Nanobody replacements against the type VI secretion system lipoprotein TssJ

Target, TssJ: MLPTSLIKTMRWLMPFIAISLTGCGVAQSVTDGTKSAFNSVFYKKIKILHLDFTARETLNIDARENNPLSEPVVVRVYQLKDRKIFDKTVYMQLLQDDSSILKDDMLASRDVVVKPGGDASLDMPMEEAAQFVAVVGLFRHPDEVNSTWKQVIKRSDLDPDKPRTLEAGENHLTLQPLKDN

Starting nanobody, numbered sequentially along the chain: QVQLVESGGGLVQAGGSLRLSCAASGRTLRNYTVGWFRQAPGKEREFVAAIVWIIGSTYYADSVKGRFTISRDNAKNTVYLQMNSLKPEDTAVYYCAAGLLLYGGPRLEDKYDYWGQGTQVTVSS

Computed backbone of the complex, before any changes:
């Protein structure tokens, strides 16, 4: 005759197991876990977006002026779900009303001030749904011909061990290439 | 378009205080510099104070430095000018102005695209 205590123990453990599976959201965990595992296979995990900025001594000028003076530049970083609207956005539209233009795509934004010949860093929580990091220099007289006042970094190009650096110049941003060894 | 409405002007005795408000509508001031200018009867309009919204940098004319304080309220999209230790020389119409100028030239009135109607400040002896 099997001990009644074993039956009670098995019954007691079964509700805990079922509650744990249900409480952990097994269906949601499987769906979210599959998505998370997929992202982990193709992307390195990034919990914090880190960007470095460096500036030329000649920074944020208006070359049309006699003896143009360097100014600090506001660099604005967006985390976007999609880049299509951002790519079509011209400088003045973004400067006037980026929240309205990018509202559906914009997950987060941060501003950083970079001084002539200076450096700055940005740390912000990496948004889980972000697919692109867009970087904008709010220049006095931006390079609108080549649209180098803005840059886009794909999520897939981000590596937490190899943070990206952007250089700010007279009226443009340059995304510095990674050095691989 | 940005629309600016000043308020808080009036008559005050010398040594007194007033707070001017500039409420903006139409757009957020995030990318704007907001300036205060004043014009006394028979004089040219002159710079008083300015704030660069996103950076928070403030600028003052020498004649008001230490007596006037410019500030902002993001939730109300409003700029304030706290005027203390008022003098008869501060008597003027005060104008609020806004321009897309994140850098340089906060003192130059031709850099400002949007202007309020003005509010009268009168400081009696």
């Amino acid at each position: 005759m099997l001990p009644t205590s074993l039956i009670k123990t098995m019954r007691w453990l079964m509700p805990f197991i079922a509650i744990s599976l249900t409480g952990c959201g097994v269906a949601q965990s499987v769906t979210d876990g599959t998505k998370s595992a997929f992202n982990s296979v193709f992307y390195k995990k990034i919990k914090i977006l880190h960007l470095d900025f460096t500036a030329r001594e000649t920074l944020n000028i208006d070359a049309r002026e006699n003896n143009p003076l360097s100014e600090p530049v506001v660099v604005r970083v967006y985390q976007l779900k999609d880049r299509k609207i951002f790519d079509k956005t011209v400088y003045m539209q973004l400067l006037q009303d980026d929240s309205s233009i990018l509202k559906d795509d914009m997950l987060a934004s941060r501003d950083v001030v970079v001084k002539p010949g200076g450096d700055a860093s940005l740390d912000m929580p990496m948004e889980e749904a972000a697919q692109f990091v867009a970087v904008v220099g709010l220049f006095r007289h931006p390079d609108e011909v080549n649209s180098t006042w803005k840059q886009v970094i794909k999520r897939s190009d981000l590596d937490p061990d190899k943070p990206r650096t952007l250089e700010a110049g007279e009226n443009h941003l340059t995304l510095q290439p990674l050095k691989d060894n | 378009q940005v629309q600016l409405v000043e308020s808080g002007g009036g008559l005050v005795q010398a040594g007194g205080s007033l707070r001017l408000s500039c409420a903006a509508s139409g757009r957020t001031l995030r990318n704007y510099t907001v300036g205060w200018f004043r014009q006394a009867p028979g004089k040219e309009r002159e710079f008083v104070a300015a704030i660069v919204w996103i950076i928070g940098s403030t600028y003052y004319a020498d004649s008001v430095k230490g007596r006037f304080t410019i500030s902002r309220d993001n939730a109300k999209n409003t700029v304030y000018l706290q005027m203390n230790s008022l003098k008869p020389e501060d008597t003027a119409v005060y104008y609020c102005a806004a321009g897309l100028l994140l850098y340089g030239g906060p003192r130059l009135e031709d850099k400002y695209d949007y202007w309020g109607q003005g509010t009268q400040v009168t400081v009696s002896s």

Every structure and outcome here comes from computation, not from measurement.

Round 1. What does V52S, in the binder's CDR2, do to the starting design? Prediction: affinity is higher. Neither valine nor the smaller, polar serine keeps steady contact with the target, so the effect is probably indirect. Elsewhere, binder R30 gains a salt bridge to target D98, binder K111 gains one to target E65, and binder L100 packs against target M92, while binder I55 leaves target V74. The variant becomes the parent sequence, the best design so far and the basis for further replacements.

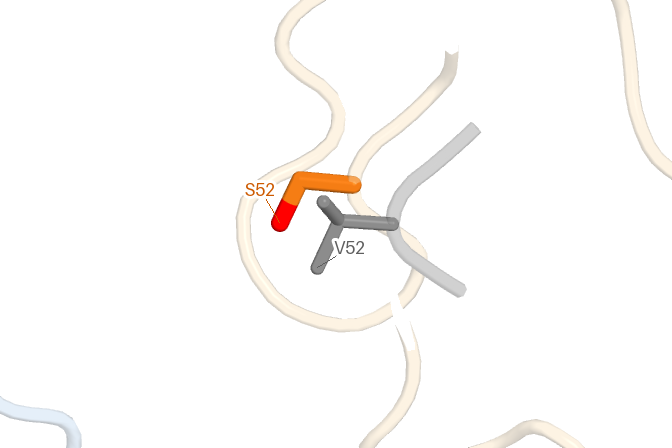
V52S, with the old side chain gray and the new one orange; target residues, blue in these close-ups, are too distant to appear here. Each close-up shows one of several predicted models, with close polar atoms joined by dashes; the description keeps to bonds found in a majority of the models.

Round 2. How does R30N, in CDR1, compare with the parent sequence? Prediction: it strongly destabilizes the complex. The arginine forms salt bridges with target D98 and D111 and lies against target R76 despite their like charges. With asparagine, the binder cannot be placed reliably. A short, neutral side chain presumably cannot hold these aspartates, and R30 stays.

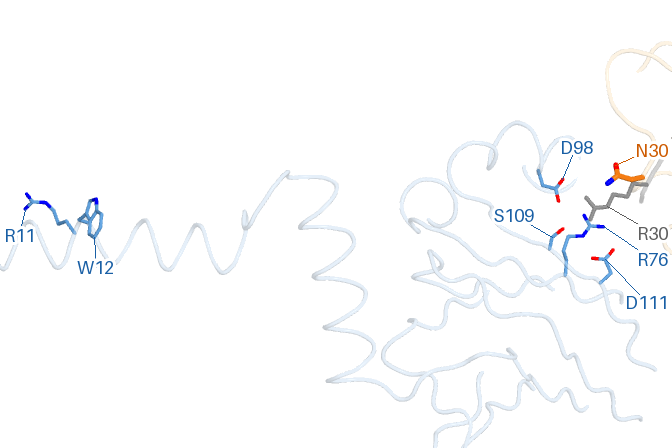
R30N with target R11, W12, R76, D98, S109 and D111.

Round 3. What follows from N31F, at the next CDR1 position? Prediction: the replacement is very damaging. The asparagine hydrogen-bonds to target R76 and to the backbone of target L95, against which it also packs. The variant has no dependable binding mode. Phenylalanine's side chain cannot make those bonds and may be too bulky, so N31 is kept.

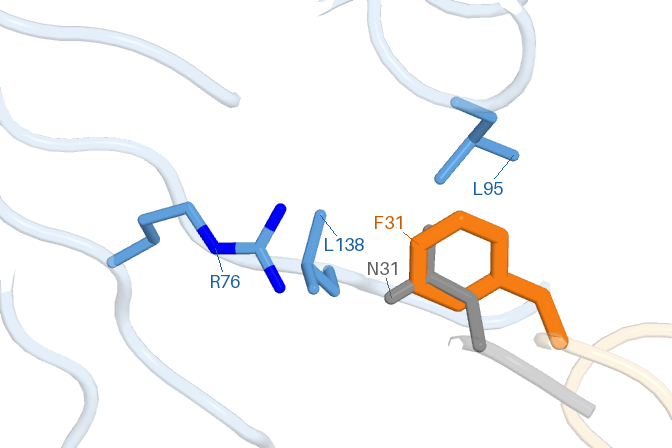
N31F with target R76, L95 and L138.

Round 4. What is the effect of R27L, also in CDR1? Prediction: affinity is much lower. Arginine rests against Q96 in a target helix, whereas leucine only grazes it. A long, polar side chain may suit this glutamine better, though so small a contact change hardly explains the size of the loss. The parent sequence keeps R27.

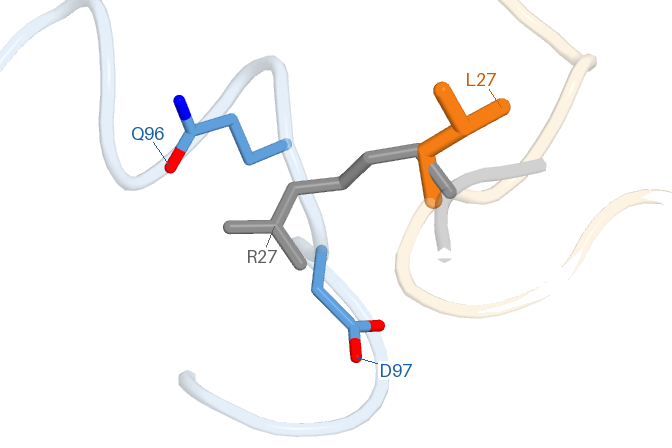
R27L with target Q96 and D97.

Round 5. How does the complex respond to I54D, in CDR2? Prediction: the effect is strongly negative. Isoleucine packs against the target's hydrophobic V74 and L138. Aspartate instead forms a salt bridge with target R76, but sits near the like charge of target D111. Binder Y103 also loses its packing on target P72 and V73 and its hydrogen bond to the V74 backbone. The salt bridge, with new contacts from binder R27 and L100 to target Q96, apparently cannot repay these costs. I54 remains.

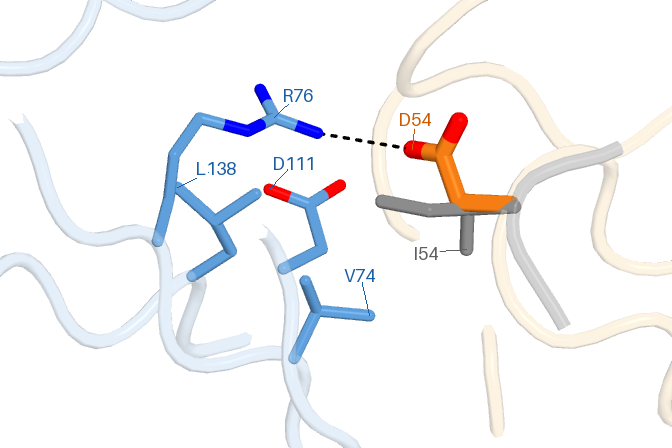
I54D with target V74, R76, D111 and L138.

Round 6. What happens with L100Q, in CDR3? Prediction: it destabilizes the complex. Leucine lies against M92 and L95 on a target helix. Glutamine trades this for a hydrogen bond to the L95 backbone and packing on target Q96. Among other shifts, binder L101 leaves target L95 and binder Y103 leaves target E71. The helix face seems to favor hydrophobic cover over added hydrogen bonds, and L100 is retained.

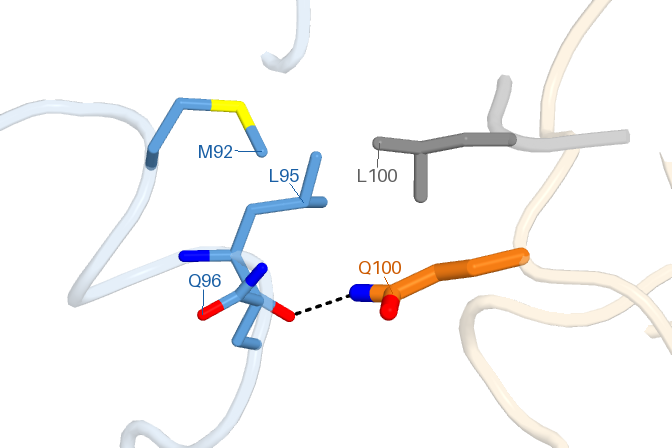
L100Q with target M92, L95 and Q96.

Round 7. What does W53L do in CDR2? Prediction: the replacement is advantageous. Neither the bulky tryptophan nor the smaller leucine touches the target steadily in this comparison, so the contacts offer no explanation. W53L joins V52S in the parent sequence.

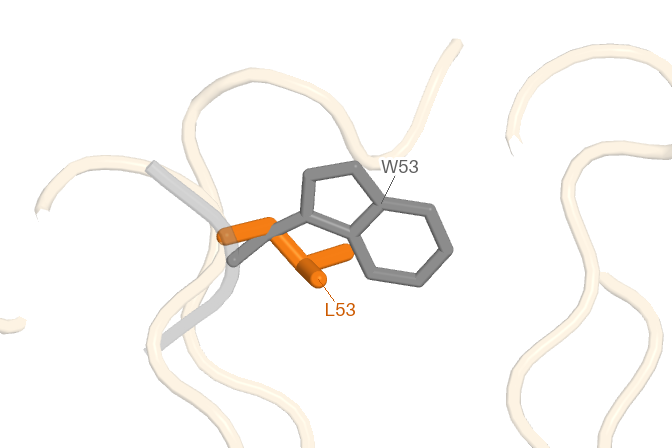
W53L, with no target residue near enough to be drawn.

Round 8. How does G104K, in CDR3, fare? Prediction: it greatly destabilizes the complex. Glycine only brushes target E71, and lysine finds no lasting partner despite that acidic neighbor. Binder R27 and R30 gain contacts with target D97 and S109, respectively, but packing is lost between binder I55 and target V113, binder L101 and target L95, and binder Y103 and target P72. The loop may depend on glycine's small size or backbone freedom. G104 stays.

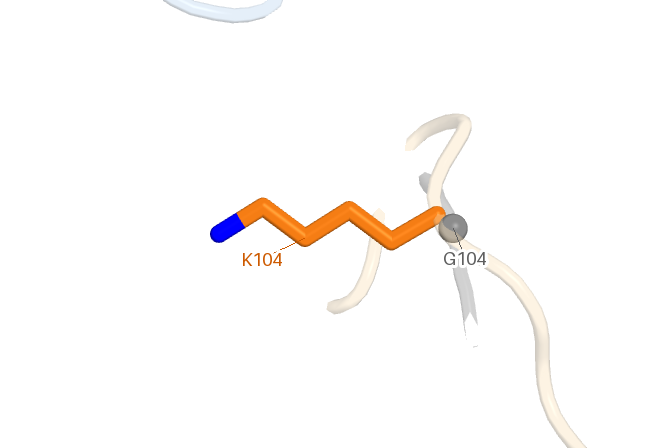
G104K, with the old binder laid onto the new pose and no target residue close enough to show.

Round 9. What comes of R30P, in CDR1? Prediction: affinity falls sharply. No trustworthy pose emerges. Proline has no charge with which to replace arginine's salt bridges to target D98 and D111, and its ring may also constrain the loop. The parent sequence is unchanged.

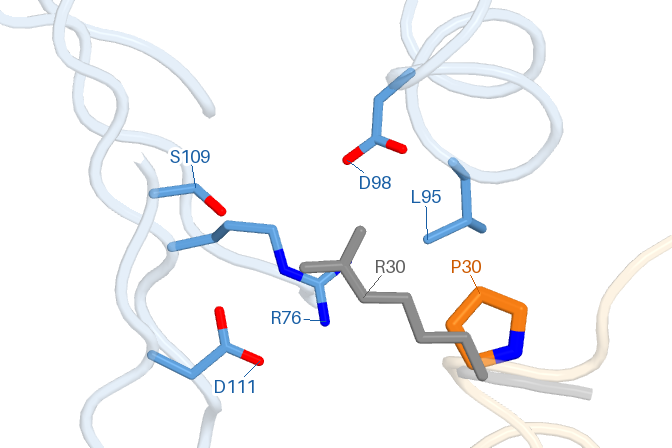
R30P, laid onto the earlier design's pose, with target R76, L95, D98, S109 and D111.

Round 10. What about R30D, which reverses the charge? Prediction: it is highly damaging. The binder's placement again becomes uncertain. Aspartate could in principle pair with target R76, but it would also face target D98 and D111, whose negative charges probably dominate. The replacement is dropped.

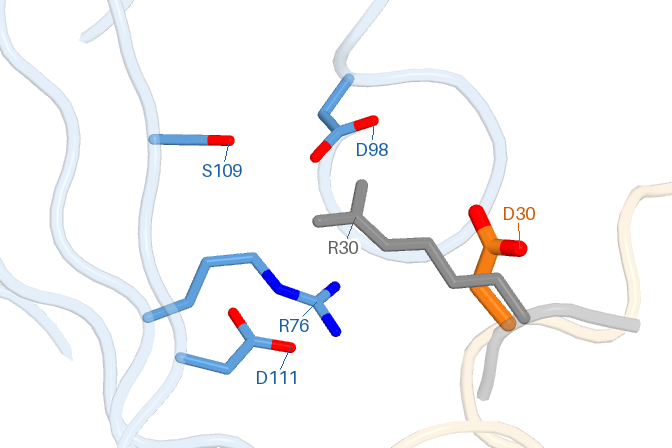
R30D, laid onto the earlier design's pose, with target R76, D98, S109 and D111.

Round 11. How does R30H compare at the same position? Prediction: the effect is large and negative. Histidine hydrogen-bonds to target R76 and packs against target D98, but the salt bridges to D98 and D111 are gone. Being shorter than arginine and mostly uncharged, it appears unable to serve this acidic pair. R30 is kept.

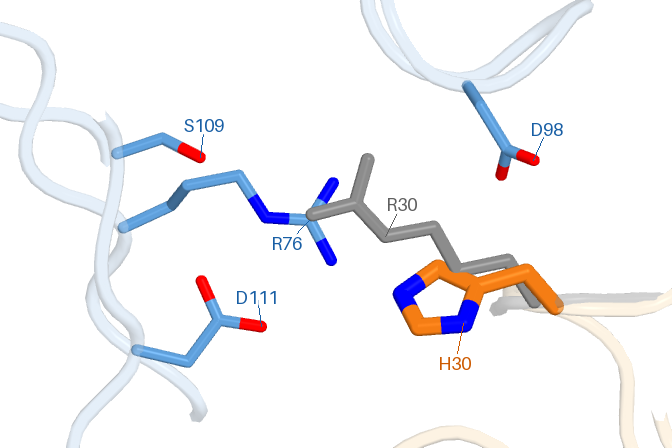
R30H with target R76, D98, S109 and D111.

Round 12. What is the result of I54M, in CDR2? Prediction: affinity is lower. Methionine preserves isoleucine's packing on target V74 but not on target L138. Both side chains are hydrophobic, which suggests that isoleucine's compact, branched shape matters too. The parent sequence retains I54.

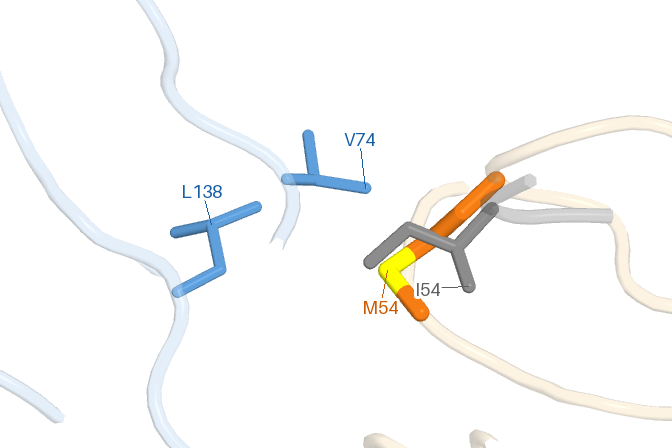
I54M with target V74 and L138, the old binder laid onto the new pose.

Round 13. How does R30E affect the complex? Prediction: it destabilizes it severely. The model settles on no reliable arrangement. Glutamate reaches farther than aspartate, but would likewise put negative charge where arginine pairs with target D98 and D111, probably turning attraction into repulsion. Arginine stays.

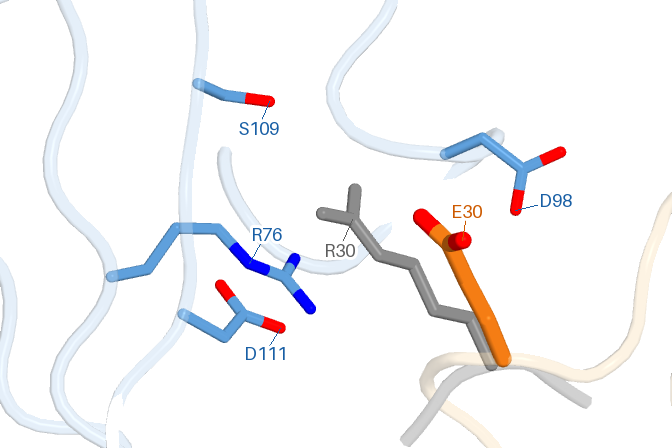
R30E with target R76, D98, S109 and D111.

Round 14. What does I55P bring to CDR2? Prediction: it stabilizes the complex. Isoleucine packs against target V113, which proline scarcely reaches. The neighboring binder I54, however, moves off target V74 and onto P72 and V113. Proline restricts the backbone and may hold the loop in a shape that seats I54 better. I55P enters the parent sequence alongside V52S and W53L.

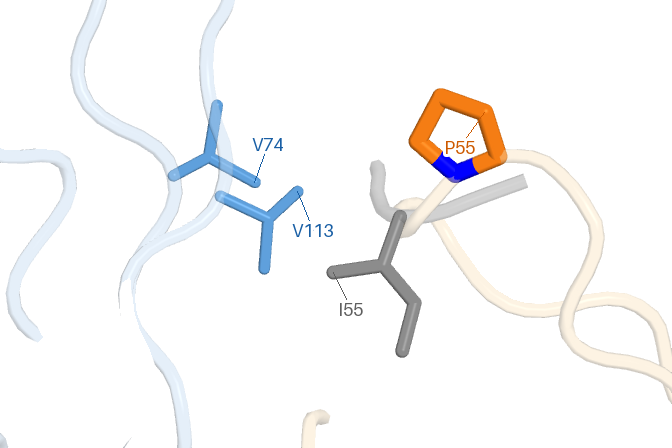
I55P with target V74 and V113.

Round 15. With that loop altered, how does I54W fare? Prediction: affinity is far lower. Isoleucine now packs on target P72 and V113, whereas tryptophan packs on V74 and V113. Binder R30 and N31 gain contacts with target S109 and L95, respectively, while binder Y103 loses target N60. As with methionine, hydrophobicity alone seems insufficient, and the large ring may fit this patch poorly. I54 is kept.

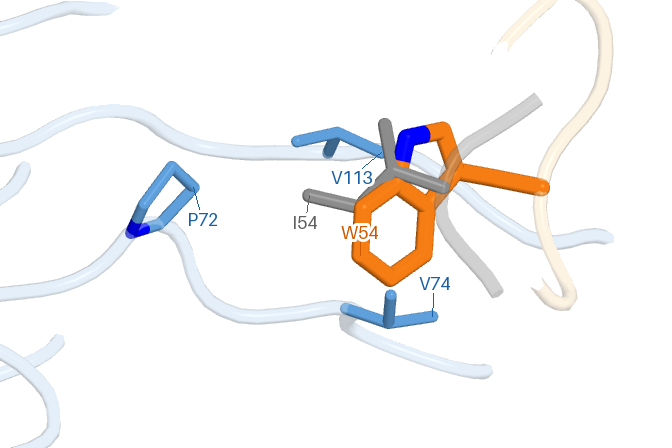
I54W with target P72, V74 and V113.

Round 16. What happens with Y103E, in CDR3? Prediction: the replacement is severely damaging. Tyrosine packs against target N60, E71, P72, V73, V74 and R140, and hydrogen-bonds to the backbone of target V74 and L138. Glutamate gives this up for packing and a salt bridge with target R64, and the binder shifts. Some packing appears elsewhere, but losses include the salt bridge from binder R30 to target D111. The tyrosine probably anchors the whole pose, and it stays.

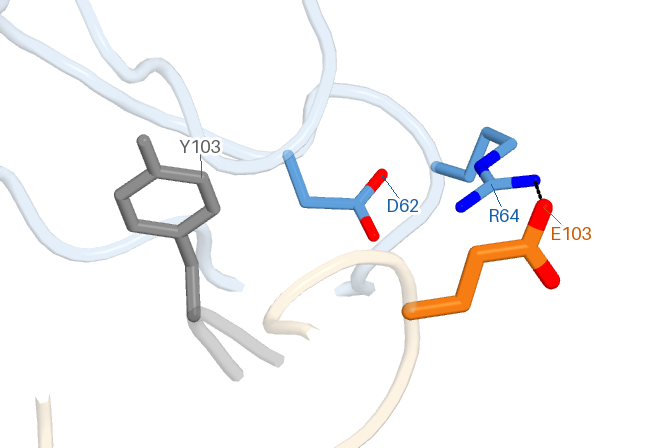
Y103E with target D62 and R64, the old binder laid onto the new pose.

Round 17. What does the neutral replacement Y103N do? Prediction: its effect is strongly negative. In place of tyrosine's broad network, asparagine makes only a hydrogen bond to the backbone of target P72. Binder R30 loses target D111, and binder I54 loses target P72. Together with Y103E, this suggests that a polar group cannot stand in for the aromatic ring and its hydroxyl. The parent sequence is unchanged.

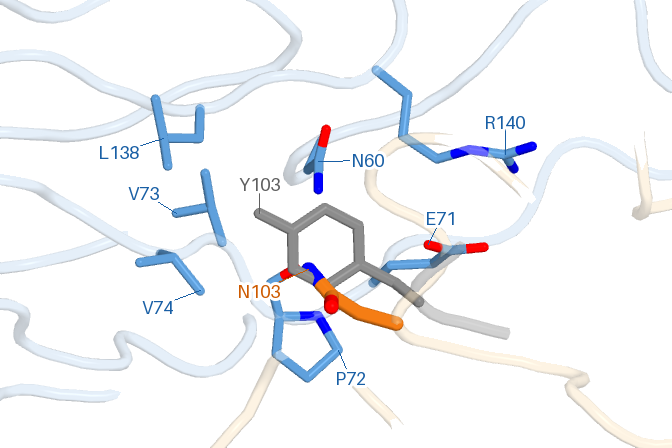
Y103N with target N60, E71, P72, V73, V74, L138 and R140.

Round 18. How does G104D, in CDR3, compare? Prediction: affinity is much lower. Where glycine just skims target E71, aspartate forms a salt bridge with target R140. Some other contacts appear, but binder R27 loses its hydrogen bond to target Q96, binder R30 its salt bridge to target D98, and binder I54 its packing on target P72. Since either charge is unfavorable here, the likelier problem is adding a side chain at all. G104 remains.

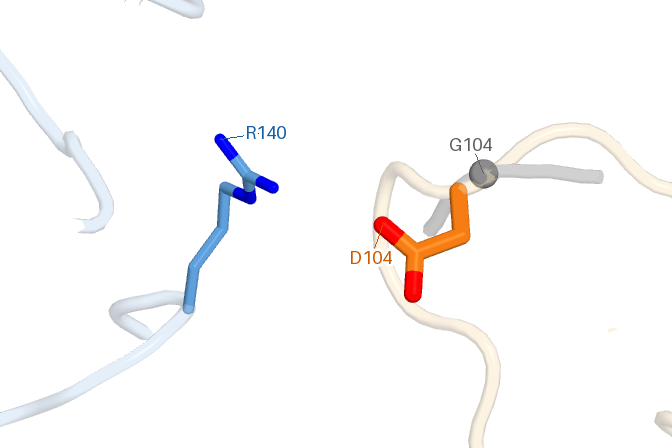
G104D with target R140, the old binder laid onto the new pose.

The best design overall is the parent sequence from round 14, carrying V52S, W53L and I55P. Its interface is modelled with confidence, and its predicted affinity is far higher than that of the starting design.

Final nanobody: QVQLVESGGGLVQAGGSLRLSCAASGRTLRNYTVGWFRQAPGKEREFVAAISLIPGSTYYADSVKGRFTISRDNAKNTVYLQMNSLKPEDTAVYYCAAGLLLYGGPRLEDKYDYWGQGTQVTVSS

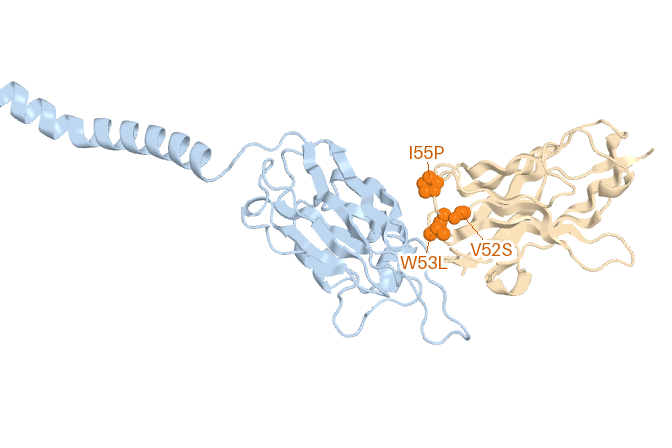
The whole final complex, with the target pale blue, the binder pale orange and the side chains that differ from the start as orange spheres.

What does TssJ want from a binder? In CDR1, the predictions favor arginine at 30 to pair with target D98 and D111, asparagine at 31 to hydrogen-bond to target R76 and the L95 backbone, and arginine at 27 against target Q96. In CDR3, they favor tyrosine at 103, lying along target E71 to V74 and bonding to the V74 and L138 backbone, with glycine beside it at 104. Leucine at 100 covers target M92, and binder L101, though never varied, covers target Y91, L95 and L138.

In CDR2, the predictions favor a compact, branched hydrophobic residue at 54, where isoleucine meets target P72 and V113. Around it they prefer S52, L53 and P55, whose benefits may be largely indirect, although L53 does pack on target V74 in the final model. They argue against losing the positive charge at 30, placing bulk at 31 or 54, putting leucine at 27 or adding a charged side chain at 104. They also disfavor trading the packing at 54, 100 or 103 for polar contacts, even when a new salt bridge or hydrogen bond forms.